# Substitutions in a minibinder against a DUF2807 protein

The target is a DUF2807 domain-containing protein from Myxococcales.

Target sequence: MSPTTRTVTISLLGLALCPWLAACTRGSGVHATETRSTPGFTAIDVGNAIALEVEVGPATRVEVEGDDNVVPKVRTEVEGDTLRLALPGSVVTSLPLTVHVTTPALHELDASGASTVDVRGLTGERLDVELDGASTARLQGELGALDADVSGASTLRAAELAARAVDVEAGGASTAEVHATESLDADASGASTVRYHGQPATLHRNASGASKVEPAS

Starting minibinder sequence: SEEAEFLQEAKEEFEAVETVEEFHEVKDKMVAKFQGNMVFANNAELEKAFLAEIDKAVKKLAEKAAQ

A model of the two together, with the target as the first chain:
Amino acid sequence: MSPTTRTVTISLLGLALCPWLAACTRGSGVHATETRSTPGFTAIDVGNAIALEVEVGPATRVEVEGDDNVVPKVRTEVEGDTLRLALPGSVVTSLPLTVHVTTPALHELDASGASTVDVRGLTGERLDVELDGASTARLQGELGALDADVSGASTLRAAELAARAVDVEAGGASTAEVHATESLDADASGASTVRYHGQPATLHRNASGASKVEPAS
Amino acid sequence: SEEAEFLQEAKEEFEAVETVEEFHEVKDKMVAKFQGNMVFANNAELEKAFLAEIDKAVKKLAEKAAQ
Repeated sequence: MSPTTRTVTISLLGLALCPWLAACTRGSGVHATETRSTPGFTAIDVGNAIALEVEVGPATRVEVEGDDNVVPKVRTEVEGDTLRLALPGSVVTSLPLTVHVTTPALHELDASGASTVDVRGLTGERLDVELDGASTARLQGELGALDADVSGASTLRAAELAARAVDVEAGGASTAEVHATESLDADASGASTVRYHGQPATLHRNASGASKVEPAS
Repeated sequence: SEEAEFLQEAKEEFEAVETVEEFHEVKDKMVAKFQGNMVFANNAELEKAFLAEIDKAVKKLAEKAAQ
């Protein structure tokens, strides 16, 4: 029983035994932007560690920003009415990887992985939001309805999104901050937290496990 | 590896949690580290393992609350 042989081997072959770094694309550190031509869309699905910045406005635009050797690898494909943002393969970035989107309408947002999302200028009748993994979304504007499902270790920051009706489910270790002006239906489970702004006349709250649903202030 | 060190830190931090307040402090810290480290960008297995550690801590807290 010799406890010492394994450690020496690891030291000498550390770079060779780190296949993720040796097999992956490393960001150049050289900044690039690339405008993508897409059909129109009303839904966005974002994953990986992509930072997504969305402005609701009168044109459709998709622009990818980051390392010049990583930007071309970002997929920006529209399937049905959904823009799918993904970075396939093993990539280690040197510069932030950001996708800038302008769209006339957004009805659905699905974020996963370690993605971060900032949406501003929201208007219209409704938005359906699903956050999974360790994703974060900040939403700003005004809506008729917000339907949010927040799970994993994800975070929804929607204090600046005034919605008349809010339906929110928070599970796992997630956190959701919402703003309801007329009605709120909030369900929290696991060790999740829902905090709400506004004084909705209709209020239904359910909390199980080590979760809570509480007014923000 | 950087990934293995992160997972080991997560395991140790979440195992030490005794209250819901401590859990959220640890969870926020570890999520910020996960989101801020570009090495983790496309590592789905690391994400799955990290969320599994969080889920274990969530279940422990929920069981304690039922007592």

All structures and binding effects here are computed predictions, not measurements.

## F34H

Binder Phe34, in helix 2, rests against target Ala114 and Ala134. Relative to the starting design, F34H is predicted to weaken the association. Histidine only grazes both alanines, probably because a smaller, polar ring suits their methyl groups less well. The starting sequence remains the working design.

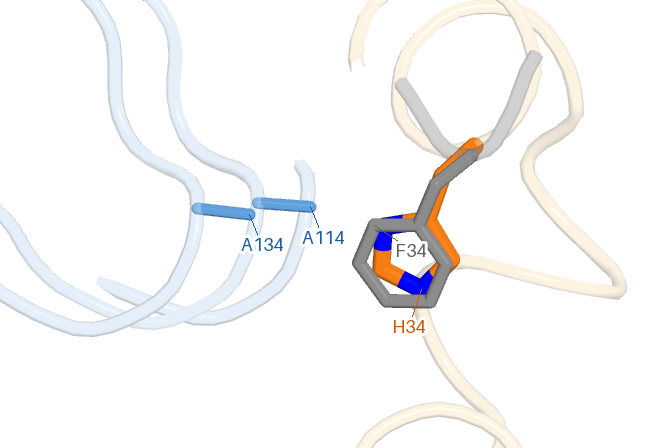
F34H beside target Ala114 and Ala134, with the old side chain gray, the new one orange and target residues blue. Here and below, any dashes link polar atoms that lie close in one sampled model; the description keeps to bonds found in a majority of the models.

## H24N

Binder His24, in helix 2, hydrogen-bonds to the backbone of target Ala191. H24N is likely a setback for predicted binding. Asparagine loses the bond and merely brushes target Ala191 and Thr193, suggesting that its amide lacks the necessary reach. His24 stays.

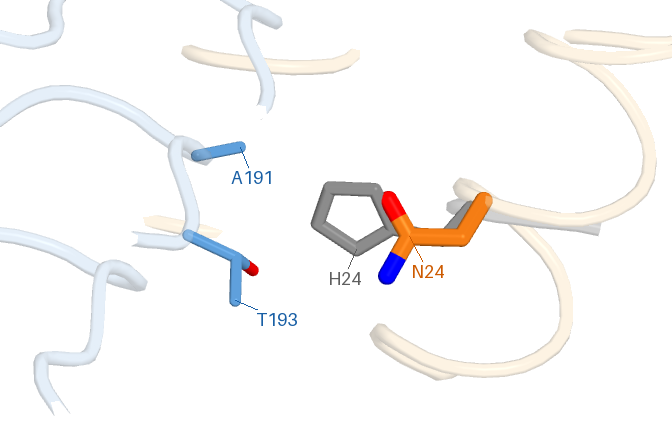
H24N with target Ala191 and Thr193.

## E47Y

Binder Glu47, in helix 4, lies against target Gly113. For E47Y, the computed effect on binding is neutral. Tyrosine covers target Gly113 and Gly133, and binder Ile54 meets target Ala153, but binder Phe34 loses target Ala134. These changes may cancel out, and Glu47 is retained.

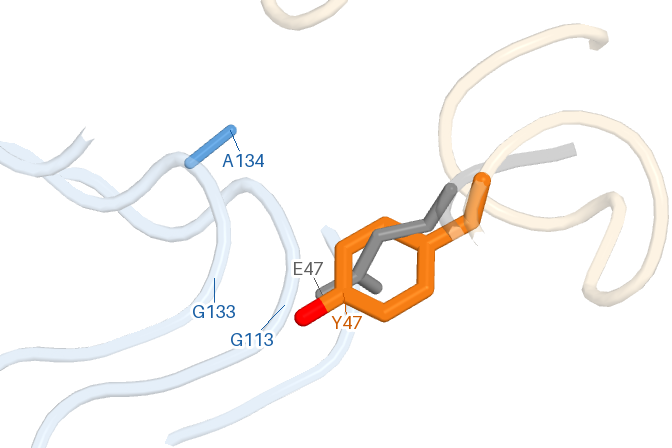
E47Y with target Gly113, Gly133 and Ala134.

## Q35R

Binder Gln35, in helix 2, hydrogen-bonds to target Thr136 and the Ala134 backbone. Q35R appears to improve modelled binding and enters the working design.

Arginine leans on target Ala114 and hydrogen-bonds to Thr116 and the backbones of Ala114, Ser115 and Ala134. Its long, donor-rich side chain plausibly bridges neighboring loops by reaching their carbonyl oxygens. This seems to outweigh losing the Thr136 bond, binder Lys27's bond to target Thr175, and binder Met38's packing against target Thr93.

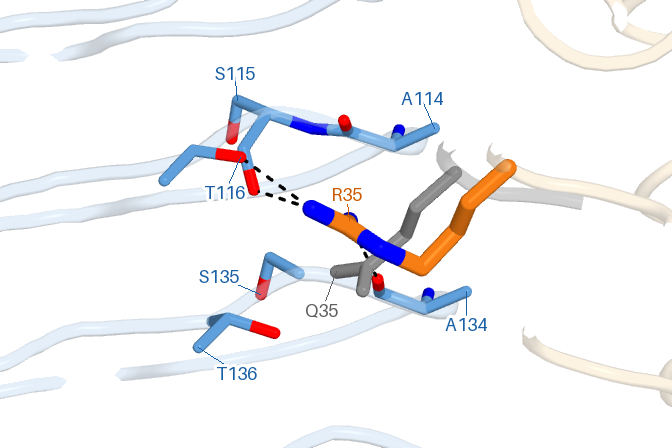
Q35R with target Ala114, Ser115, Thr116, Ala134, Ser135 and Thr136.

## V58I

Binder Val58, in helix 4, sits against target Gly172, Ala173, Gly190 and Ala191. Relative to the working design, V58I weakens the predicted association. Isoleucine touches the same residues, while binder His24 and Leu51 gain packing against target Ala191 and Gly152, respectively. The contacts do not explain the setback, though the extra carbon may crowd a close fit. Val58 stays.

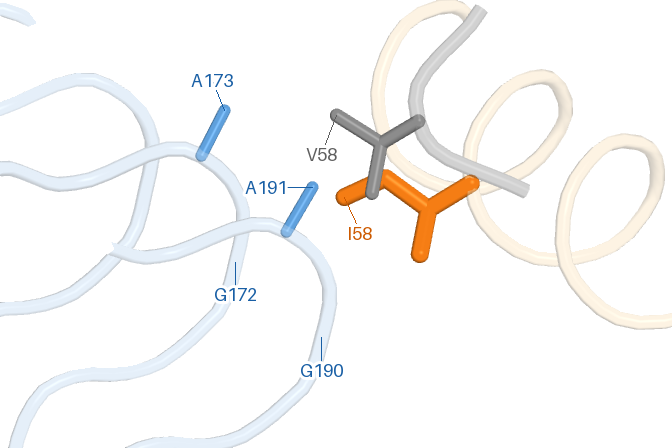
V58I with target Gly172, Ala173, Gly190 and Ala191.

## V20Q

Binder Val20, in helix 2, scarcely reaches target Ala210. V20Q is likely an improvement in predicted binding and is carried forward. Glutamine settles against that alanine, presumably because its longer side chain spans a gap that valine leaves open.

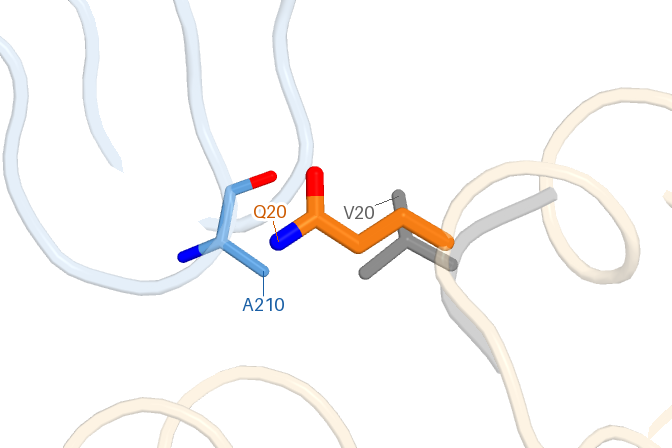
V20Q with target Ala210.

## M38P+A62E

Binder Met38, in helix 3, skims target Val92 and Thr93, while binder Ala62, in helix 4, contacts target Gly209. For M38P+A62E, the computed effect on binding is favorable, and both substitutions join the working design.

Proline's contact remains marginal. Glutamate extends across target Gly190 and Gly209, while binder Val58 loses target Gly172. Wider coverage of the glycines may help, as may a backbone stiffened by proline, but this variant cannot separate the two.

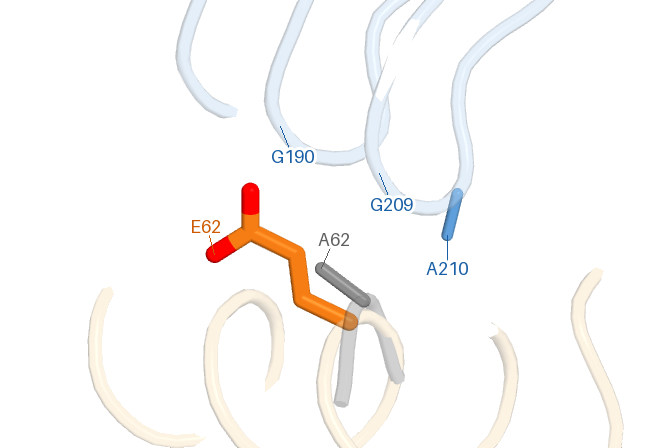
A62E with target Gly190, Gly209 and Ala210.

## A4Y

Binder Ala4, in helix 1, has no lasting contact with the target. A4Y appears to have no effect on modelled binding. Tyrosine finds no stable partner either, which probably explains why its ring adds nothing. Ala4 remains.

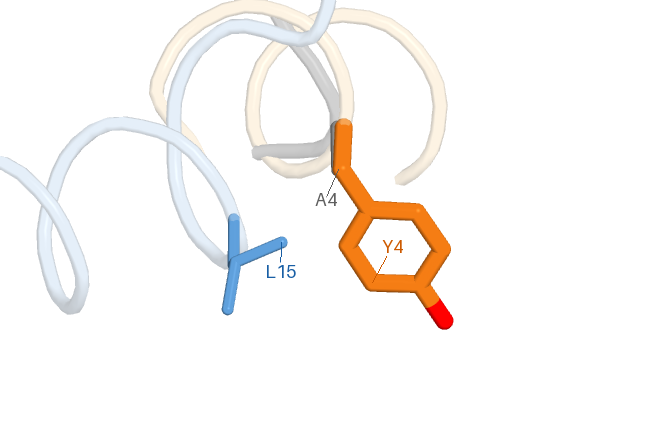
A4Y with target Leu15.

## E3A+F23L

Binder Glu3, in helix 1, makes no consistent target contact, whereas binder Phe23, in helix 2, covers target Ala173 and Ala191. Relative to the working design, E3A+F23L leaves the predicted association about the same and is not adopted.

Ala3 also lacks a partner, and Leu23 keeps only target Ala173. Binder Gln20 shifts from target Ala210 onto Ala191, hydrogen-bonding to the Ala191 and Ser192 backbones. Binder Phe34 and Arg35 lose packing against target Ala134 and Ala114, respectively. The glutamine's new contacts may offset these losses.

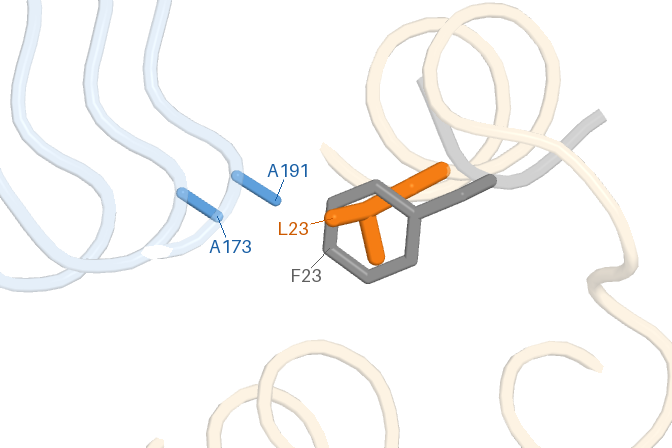
F23L with target Ala173 and Ala191.

## R35E

Binder Arg35 hydrogen-bonds to target Thr116 and the backbones of Ala114, Ser115 and Ala134. R35E is likely a setback for predicted binding, so arginine stays.

Glutamate only skims this patch. Unlike glutamine and arginine, its charged side chain cannot donate hydrogen bonds to carbonyls, a likely reason for the decline. Binder Gln20 trades target Ala210 for bonds to Ala191, Ser192 and Thr193, while binder Phe34 loses target Ala134 and binder Glu62 loses target Gly209.

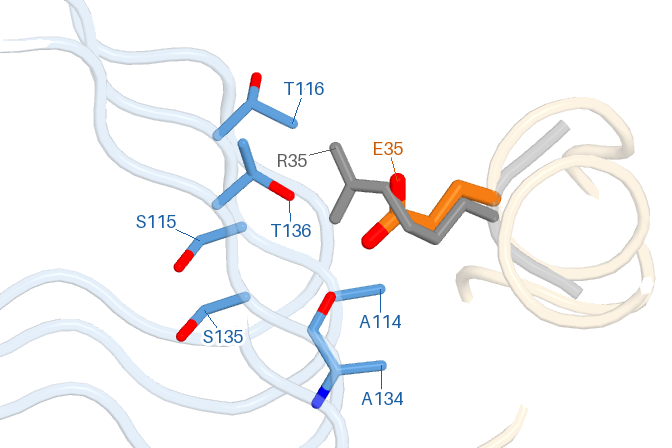
R35E with target Ala114, Ser115, Thr116, Ala134, Ser135 and Thr136.

## N42S+E62R

Binder Asn42, in helix 3, rests on target Val91, and binder Glu62 covers target Gly190 and Gly209. For N42S+E62R, the computed effect on binding is strongly unfavorable, and neither substitution is kept.

Serine hydrogen-bonds to the target's Val91 backbone, arginine retains both glycines, and binder Gln20 gains a bond to the target's Ala210 backbone. These contacts do not account for so large a drop. The charge reversal or serine's smaller size could contribute, but neither is tested alone.

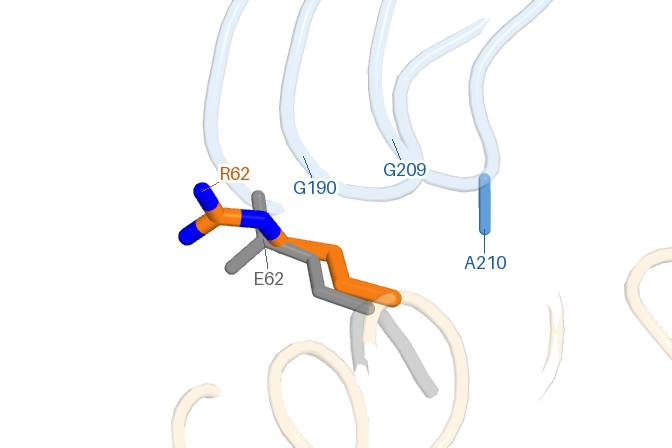
E62R with target Gly190, Gly209 and Ala210.

## V39Q

Binder Val39, in helix 3, sits against target Val92. V39Q is likely a wash for predicted binding. Glutamine makes only glancing contact there, suggesting that this nonpolar pairing contributes little. The working design keeps Val39.

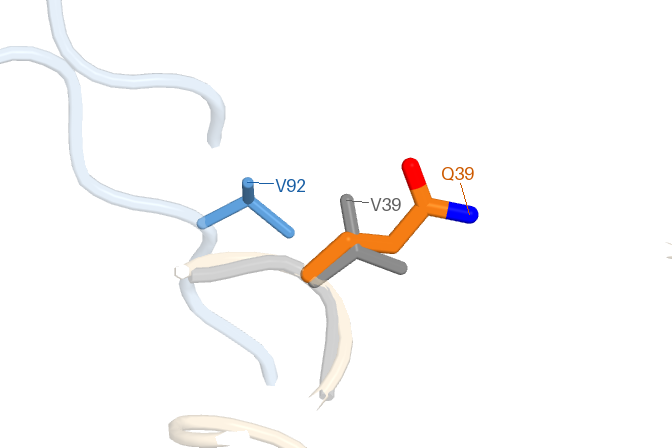
V39Q with target Val92.

## A4V

Binder Ala4 lacks a regular partner on the target. A4V appears to leave modelled binding unchanged and is set aside. Valine, like tyrosine, forms no persistent contact, so this position probably lies outside the binding surface.

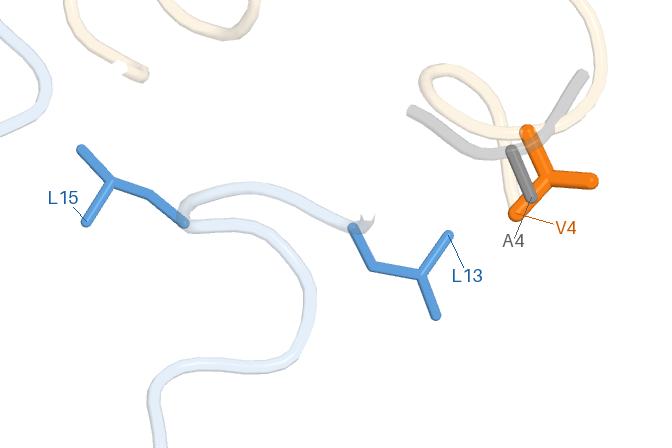
A4V with target Leu13 and Leu15.

## I54Y

Binder Ile54, in helix 4, lightly brushes target Ala153 and Ala173. Relative to the working design, I54Y greatly weakens the predicted association. The variant cannot be placed reliably on the target, so its contacts are unknown. A bulky ring may not fit between the helix and the target's loops, or may disturb the binder's fold. Ile54 stays.

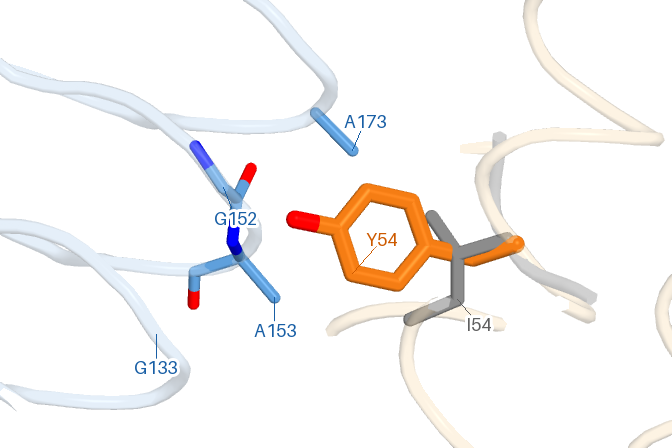
I54Y with target Gly133, Gly152, Ala153 and Ala173.

## L7W

Binder Leu7, in helix 1, makes no sustained target contact. For L7W, the computed effect on binding is unfavorable, and leucine is retained.

Tryptophan does not engage the target either, yet binder Phe34 loses target Ala114 and Ala134. Binder Gln20 also leaves target Ala210 to bond with Ala191, Ser192 and Thr193. The large ring may shift the binder's helices and disturb the interface indirectly.

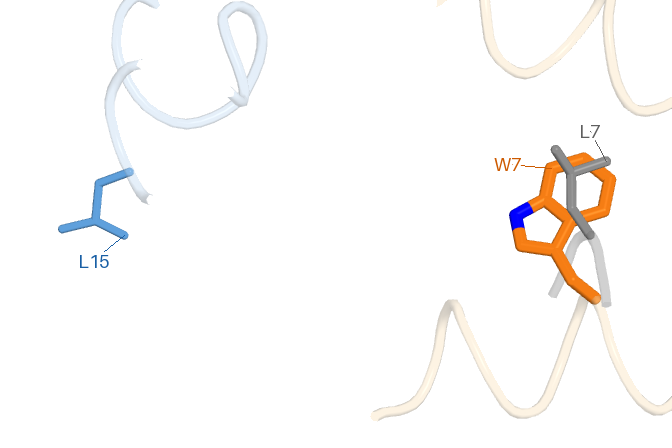
L7W with target Leu15.

## L61R

Binder Leu61, in helix 4, grazes target Ala191 and Ala210. L61R appears to have no effect on modelled binding and is not adopted. Arginine stays similarly peripheral, perhaps leaving its charge in solvent. Binder Gln20 gains a backbone bond to target Ala210 and binder Val58 regains target Gly172, without evident benefit.

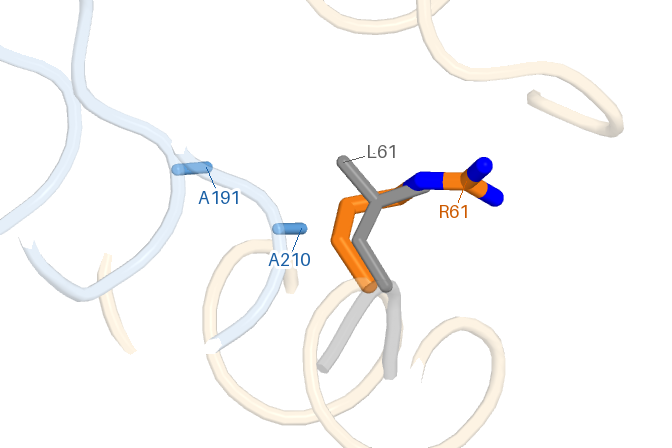
L61R with target Ala191 and Ala210.

## The final design

The best design carries V20Q+Q35R+M38P+A62E. Its predicted binding is far better than that of the starting design, and its interface is modelled with confidence.

Final sequence: SEEAEFLQEAKEEFEAVETQEEFHEVKDKMVAKFRGNPVFANNAELEKAFLAEIDKAVKKLEEKAAQ

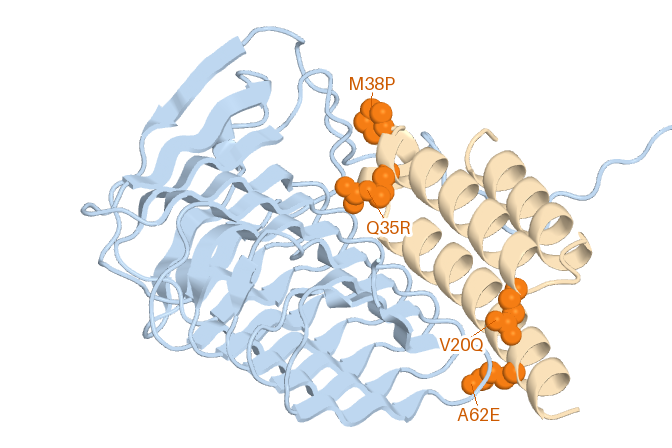
The final complex, with the target pale blue, the binder pale orange and the substituted side chains as orange spheres.

## What this target wants from a binder

The predictions favor close packing of binder helices 2 and 4 over target loops rich in glycine and alanine, whose small size leaves backbone accessible. Binder Phe23, Phe34, Leu51 and Val58 supply nonpolar contact, with phenylalanine preferred over histidine at 34 and valine over isoleucine at 58. Binder Val39, Asn42, Glu47 and Ala65 extend the footprint, and positions 39 and 47 tolerate the alternatives tried.

The predictions also favor polar side chains with enough reach. Binder His24, Lys27 and Arg35 hydrogen-bond to the target's backbone, and binder Gln20 extends to target Ala210. Binder Pro38 and Glu62 are supported only as a pair.

The models argue against a shorter side chain at binder position 24, an acid at 35, bulky rings at 7 and especially 54, and the N42S+E62R combination. Extra contacts alone do not ensure better predicted binding, and a position that hardly meets the target may still have little room to grow.